Side-chain edits in a nanobody directed at a bacterial clan AA aspartic protease

The target is a bacterial clan AA aspartic protease, or possibly one domain of it. Its site is formed mainly by strands and loops, including the amino terminus, and mixes hydrophobic with polar and acidic residues. All structures are computed, and the effect of each edit is inferred from the predicted interface rather than measured.

Target sequence: MGLIYADIELANAKNGSLKSMVVKALVDTGAMTLCIPEHIAIQLQLQEIDKREVTAADERRHVVPYVGPVQIKFANRTCFTGALVIGESVLLGAVPMEDMDLVISPSGQTVTVNPKSPNIPSVVVK

Starting binder, a 113-residue nanobody: DVQLVESGGGLVQPGGSLRLSCAASESNFVFNTMAWYRQGPGEQRELVAVITFQGTPQYADSVKGRFTISRDNAKNMVYLLMSNLRPEDTAVYYCNRLNAGPWGQGTQVTVSS

Predicted structure:
């Protein structure tokens, strides 16, 4: 997989008057969720609503905060999600990618909305 | 309180191999996405490889198939195994957390015939 970034807008879904942030996220389809640094969680005033156990590269498990509600916007797409508070980088995982029907371009270099359904996300009901 | 020390650079012939090492002194190493960057003469620093906290690697197209990034969380180390080196790989190589500063001194890799 090549180095794949998306510029996404993050906002606190419970407080629409709070200023959103546009961030450069690394797309990591090996992860399920949105991951954000603590300073973004603080700036967006996101509340810890749960804890999650994550497995690191050494197969050890760690408990981290799960915060939200987060609104993500990319182009004409929006979703609501929680986020893990981990590390110093924003990671965009598989669940929000599928929720917004975003795809990696044929060159593997960029993220776009699904060109086969550009106006409305096409999602699988599970 | 982040200190990053790169090592393992040197002079190699085209087609050669080198293994770069990065010692990180930060307490939160296990949670960080780590990266190798390089800066050639007169060029901007460019990202060449990342490895996420879960151990998932990604590579720039220019190095894909030739370079391998790995991490050792027990030792707070990041590695870059460079194979089939080309003259255009000549650069100072830096490790860091993805999208963060400050920078270490880097390690020089020179590929020449």
């Amino acid at each position: 997989m090549g180095l794949i970034y998306a510029d996404i807008e993050l906002a606190n879904a419970k407080n629409g008057s709070l200023k959103s942030m546009v961030v450069k996220a690394l797309v990591d389809t090996g992860a399920m969720t949105l991951c954000i640094p603590e300073h973004i969680a603080i700036q967006l005033q996101l509340q810890e609503i749960d804890k999650r156990e994550v497995t690191a590269a050494d197969e050890r498990r760690h408990v981290v905060p799960y915060v939200g509600p987060v609104q993500i916007k990319f182009a004409n797409r929006t979703c609501f999600t929680g986020a893990l508070v981990i590390g110093e980088s924003v990671l965009l995982g598989a669940v929000p990618m599928e929720d917004m029907d975003l795809v990696i371009s044929p060159s593997g270099q960029t993220v776009t909305v699904n060109p086969k359904s550009p106006n409305i996300p096409s999602v699988v009901v599970k | 309180d982040v200190q990053l020390v790169e090592s393992g650079g040197g002079l190699v012939q085209p087609g050669g191999s080198l293994r770069l090492s990065c010692a990180a002194s930060e307490s939160n190493f296990v949670f960080n996405t780590m990266a190798w960057y390089r800066q050639g003469p007169g060029e901007q620093r460019e990202l060449v490889a990342v490895i996420t906290f879960q151990g998932t690697p990604q590579y720039a197209d220019s190095v894909k198939g030739r370079f391998t990034i790995s991490r050792d969380n027990a030792k707070n180390m990041v590695y870059l195994l460079m194979s089939n080196l080309r003259p255009e790989d000549t650069a100072v190589y830096y490790c860091n957390r993805l999208n963060a500063g400050p920078w270490g001194q880097g390690t020089q890799v020179t590929v020449s015939s």

Numbering is sequential along each chain and follows no antibody scheme. Initially, binder Phe31 in CDR1 rests against target His62 and Ile86. In CDR2, binder Phe53 lies among target Cys35, Val54, Ile86 and Leu91, while binder Tyr59 pairs its backbone with target Met1 and Leu3. In CDR3, binder Leu98 meets target Leu26 and Ser89.

1. With Thr33Asn + Pro57Lys + Gln58Leu, predicted affinity rises. Binder Gln58 hydrogen-bonds to the backbone of target Ile4 and Val27, whereas leucine lies against target Met1, Leu3 and Leu26. Binder Asn33, like threonine, makes only glancing contacts, and binder Lys57 just reaches target Met1. Covering the hydrophobic patch may help, although no edit is isolated. All three are carried forward.

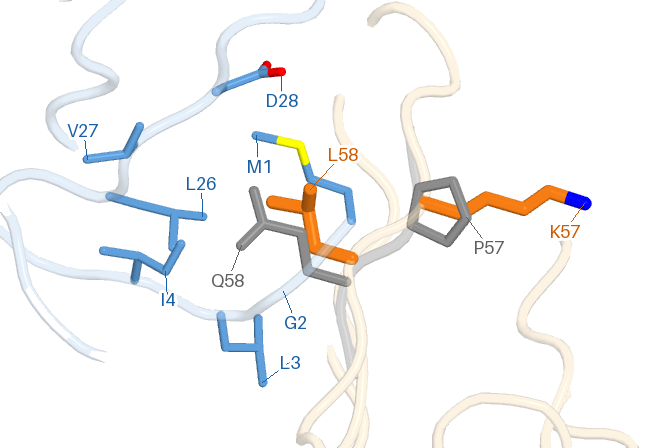
Binder Gln58Leu + Pro57Lys near target Met1, Leu3 and Leu26, with old side chains gray, new ones orange and target residues blue. In every panel, a dashed line is a polar contact in that particular model; the discussion ignores those that don't recur across predictions.

2. Gly55Tyr is tried, and modeled binding drops sharply. In CDR2, glycine only grazes target Ala57, while tyrosine presses against it, and binder Asn73 loses its hydrogen bond to target Asp58. The loop may need the small size or backbone freedom of glycine, which is retained.

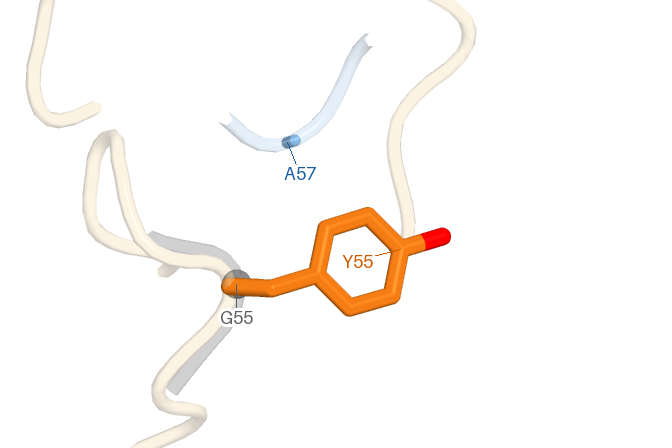
Binder Gly55Tyr beside target Ala57.

3. The modeled complex suggests that Asn99Asp tightens binding relative to the best design so far. In CDR3, asparagine only brushes target Glu88 and Ser89, but aspartate hydrogen-bonds to target Tyr5 and Ser89. A carboxylate is a good acceptor for hydroxyl groups, which plausibly explains the gain. The edit is kept.

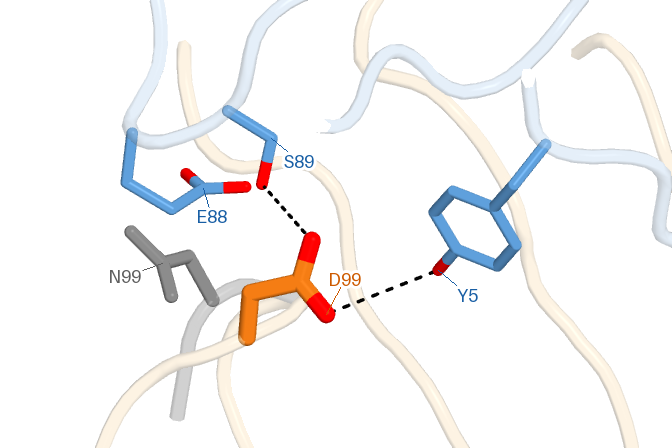
Binder Asn99Asp with target Tyr5, Glu88 and Ser89.

4. Against the best design so far, Asn33Thr + Gln54Arg + Leu58Gln is predicted to bind far worse. Binder Asn33, which by now hydrogen-bonds to target Glu88, gives way to a loosely engaged threonine. Binder Arg54 gains a bond to the backbone of target Gly30, and binder Gln58 trades contact with target Met1 and Leu26 for its original backbone bonds. The new bonds apparently fail to compensate, and the set is discarded.

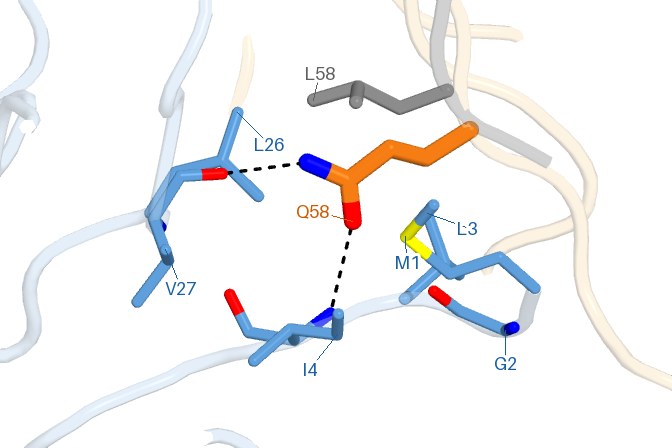
Binder Leu58Gln among target Met1, Leu3, Ile4, Leu26 and Val27.

5. Modeling suggests that, upon Phe31Leu, the binder retains about the same affinity. Leucine contacts target His62 and Ile86 just as phenylalanine does, so this patch seems to accept a hydrophobic side chain without an aromatic ring. The binder keeps Phe31.

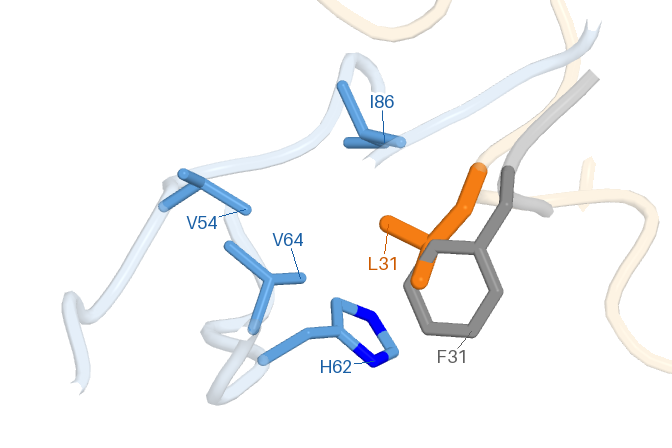
Binder Phe31Leu near target Val54, His62, Val64 and Ile86.

6. With Val30Arg + Tyr59Lys + Leu98Ile, predicted affinity falls steeply. Binder Val30 touches target His62, whereas arginine forms a salt bridge with target Asp58 but also approaches the positive target Arg60. Binder Lys59 preserves the backbone pairing, while binder Ile98 loses the backbone hydrogen bond to target Ser89. Charge repulsion and a disturbed CDR3 could both contribute. None of the edits is kept.

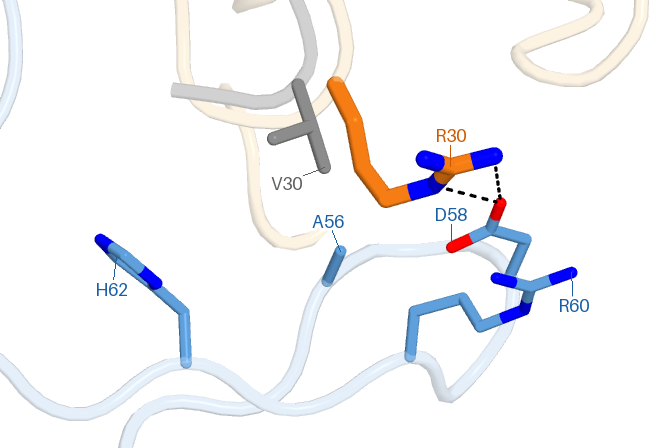
Binder Val30Arg with target Ala56, Asp58, Arg60 and His62.

7. Asn33Glu + Leu58Ile + Asp99Ser is tried, and computed binding drops greatly. Binder Glu33 still bonds to the backbone of target Glu88, but brings a negative charge toward that acidic residue. Binder Ile58 keeps the hydrophobic partners of leucine, and binder Ser99 bonds to target Glu88 instead of Tyr5 and Ser89. The changes around this target loop are plausible causes, though unseparated here. The set is dropped.

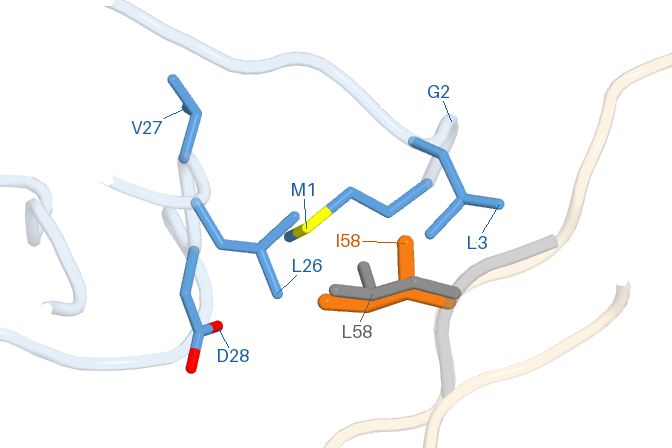
Binder Leu58Ile near target Met1, Gly2, Leu3 and Leu26.

8. The modeled complex suggests that Ala100Gly leaves binding essentially unchanged. Neither residue makes a lasting contact from this CDR3 position. The neighboring binder residues Leu98 and Asp99 shift from target Ser89 toward Glu88, apparently an even exchange. Alanine stays.

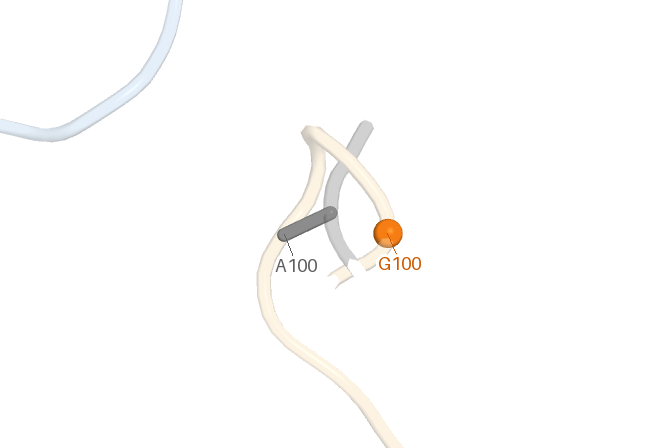
Binder Ala100Gly, with no target residue near enough to be drawn.

9. Compared with the best design so far, Asn33Met + Gln54Met + Tyr59Ile is expected to bind much worse. Binder Met33 replaces hydrogen bonding to target Glu88 with packing against target Leu26, Ser89 and Leu91. Binder Met54 remains peripheral, and binder Ile59 loses the backbone bond to target Leu3. Added hydrophobic contact seems a poor substitute for these polar links, and the edits are set aside.

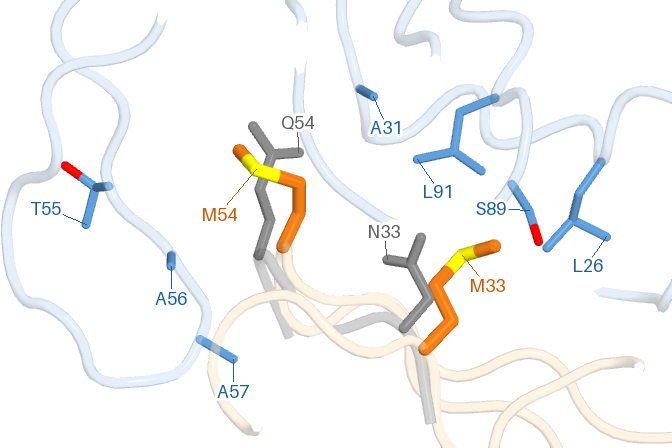
Binder Asn33Met + Gln54Met near target Leu26, Thr55, Ala57, Ser89 and Leu91.

10. Modeling suggests that, upon Thr52Asp, the binder gains affinity. In CDR2, threonine only skims target Asp28 and Leu91, while aspartate sits close to target Asp28, a pairing that would normally repel and does not itself explain the gain. The benefit may be indirect, since binder Asn33 now hydrogen-bonds to target Ser89, and binder Gln54 to the backbone of target Gly30. Binder Leu58 meanwhile moves from target Leu3 and Leu26 to Asp28. The edit is carried forward.

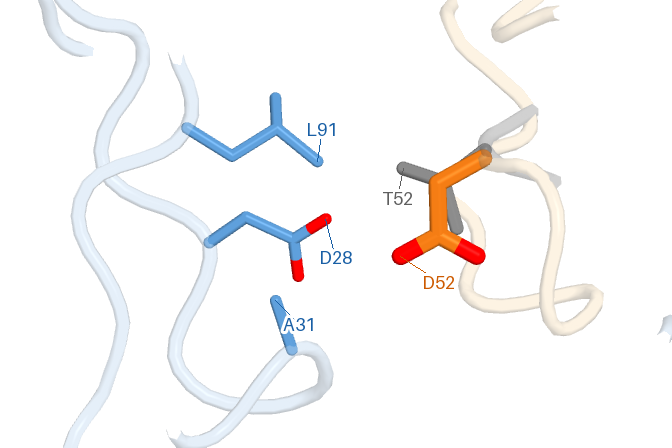
Binder Thr52Asp with target Asp28, Ala31 and Leu91.

11. With Phe31Leu + Asp52Thr + Leu58Gln, predicted affinity falls. Binder Leu31 holds the same partners as phenylalanine, binder Thr52 makes only faint contact with target Asp28, and binder Gln58 bonds to the backbone of target Val27. The bond from binder Gln54 to target Gly30 disappears. Because Phe31Leu alone is neutral in trial 5, the two reversions are the likelier causes. The best design so far stands.

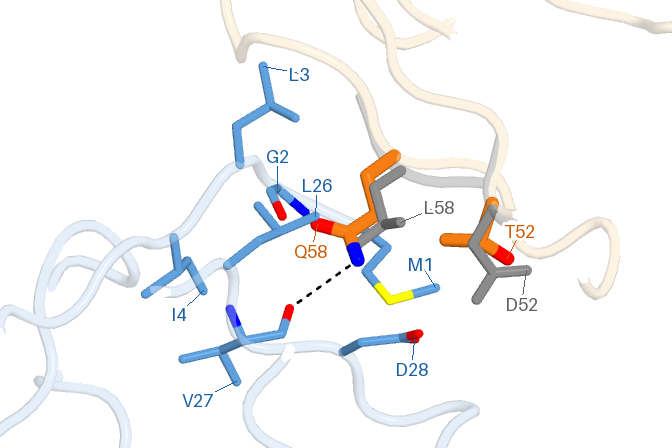
Binder Leu58Gln + Asp52Thr near target Met1, Leu3, Leu26, Val27 and Asp28.

12. Asp52Gly is tried, and modeled binding drops severely. The side chain beside target Asp28 is removed, and the binder can no longer be placed reliably, so its new contacts are unknown. Glycine may leave a gap or make CDR2 too flexible. Aspartate is retained.

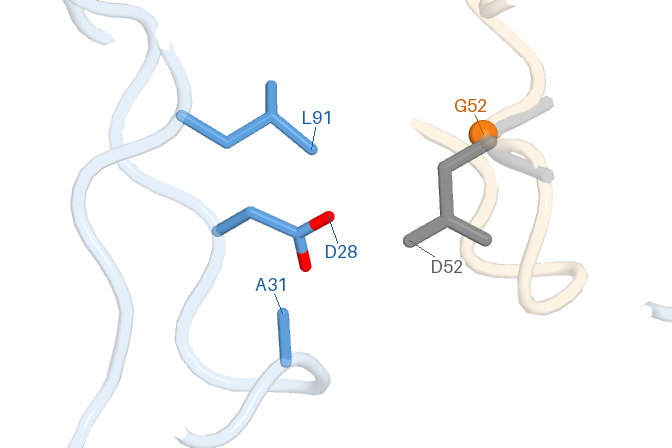
Binder Asp52Gly with target Asp28, Ala31 and Leu91.

13. The modeled complex suggests that Asp52Asn + Thr56Leu + Asp99Thr greatly loosens binding. Binder Asn52 replaces the like-charge pairing with a hydrogen bond to target Asp28, and binder Leu56 stays as marginal as threonine. Binder Thr99 lies against target Glu88, giving up Tyr5 and Ser89, and bonds to the backbone of target Gly30 and Met1 vanish elsewhere. These losses may outweigh any benefit of removing the charge. The set is rejected.

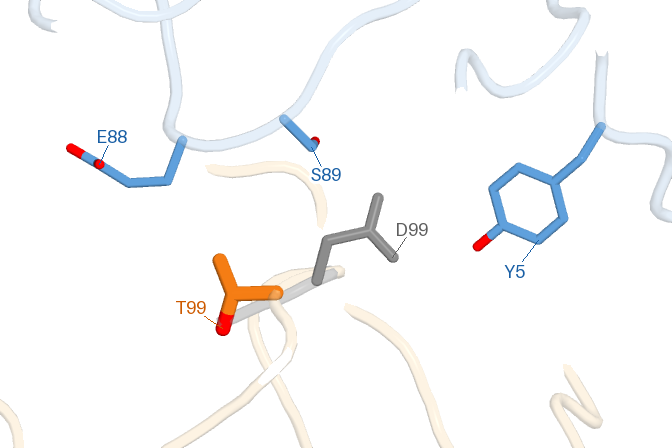
Binder Asp99Thr near target Tyr5, Glu88 and Ser89.

14. Relative to the best design so far, Asn32His + Phe53Met + Thr56Asn is predicted to bind worse. From previously marginal positions, binder His32 and Asn56 gain hydrogen bonds to target Glu88 and Gly30, respectively. Binder Met53 keeps contact with target Val54 and Ile86 but leaves Cys35 and Leu91 for Ala56 and His62. Poorer filling of this hydrophobic pocket may be responsible, although that edit is not tested alone. None is adopted.

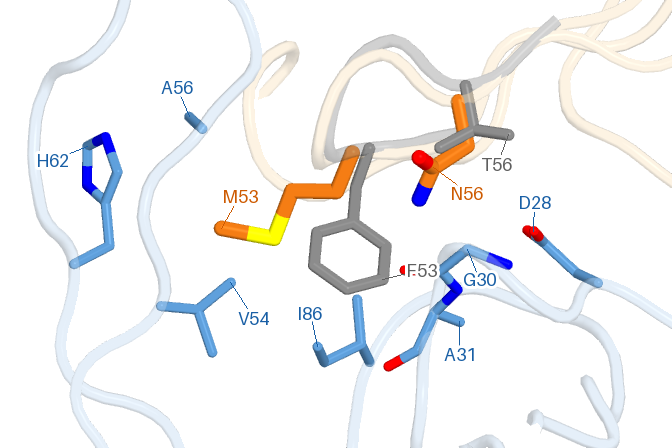
Binder Phe53Met + Thr56Asn among target Gly30, Val54, Ala56, His62 and Ile86.

15. Modeling suggests that, upon Leu98Asp, the binder loses affinity. Leucine rests against target Leu26 and Ser89, whereas aspartate only hydrogen-bonds to the serine. Binder Asp99 also loses its bond to target Tyr5. The edit probably sacrifices useful hydrophobic contact, and adjacent carboxylates may unsettle CDR3. Leucine is kept.

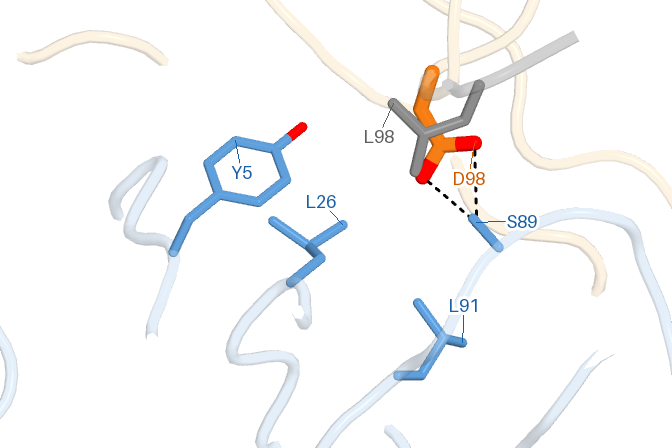
Binder Leu98Asp with target Tyr5, Leu26, Ser89 and Leu91.

16. With Phe53Arg, predicted affinity falls sharply. Phenylalanine occupies the pocket of target Cys35, Val54, Ile86 and Leu91, while the arginine variant yields no dependable arrangement of the complex. The cost of burying a charge among nonpolar side chains is a likely reason. The edit is discarded.

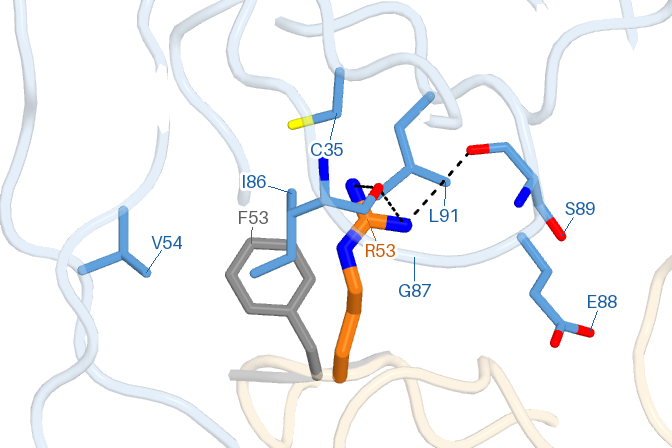
Binder Phe53Arg with target Cys35, Val54, Ile86 and Leu91.

The best design overall comes from trial 10 and carries Thr33Asn + Thr52Asp + Pro57Lys + Gln58Leu + Asn99Asp. It is predicted to bind far better than the starting nanobody, and its interface is modeled with confidence.

Final sequence: DVQLVESGGGLVQPGGSLRLSCAASESNFVFNNMAWYRQGPGEQRELVAVIDFQGTKLYADSVKGRFTISRDNAKNMVYLLMSNLRPEDTAVYYCNRLDAGPWGQGTQVTVSS

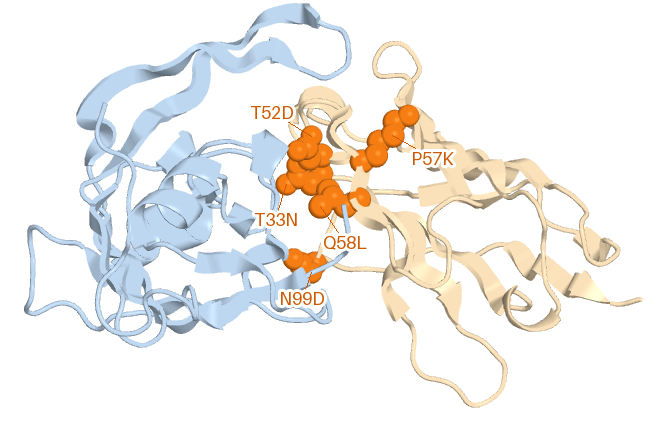
The final complex, with the target pale blue, the binder pale orange and side chains that differ from the start as orange spheres.

The predictions favor a binder with hydrophobic anchors: Phe53 in the pocket of target Cys35, Val54, Ile86 and Leu91, Leu98 against target Leu26, and phenylalanine or leucine at position 31 against target His62 and Ile86. Along the target's amino terminus, they favor backbone pairing through binder Tyr59, with Leu58 beside it. Among polar binder residues, they favor Asp99 facing target Tyr5 and Ser89, Asp52 despite its nearness to target Asp28, and Asn33 near target Glu88 and Ser89. The support for binder Asn33, Leu58 and Tyr59 comes only from combined edits.

In the binder, the predictions disfavor arginine at 53, aspartate at 98, glycine at 52 and a bulky tyrosine in place of Gly55. They also caution against counting on an added hydrogen bond or salt bridge, since several variants gain one while losing established contacts and are predicted to bind less well.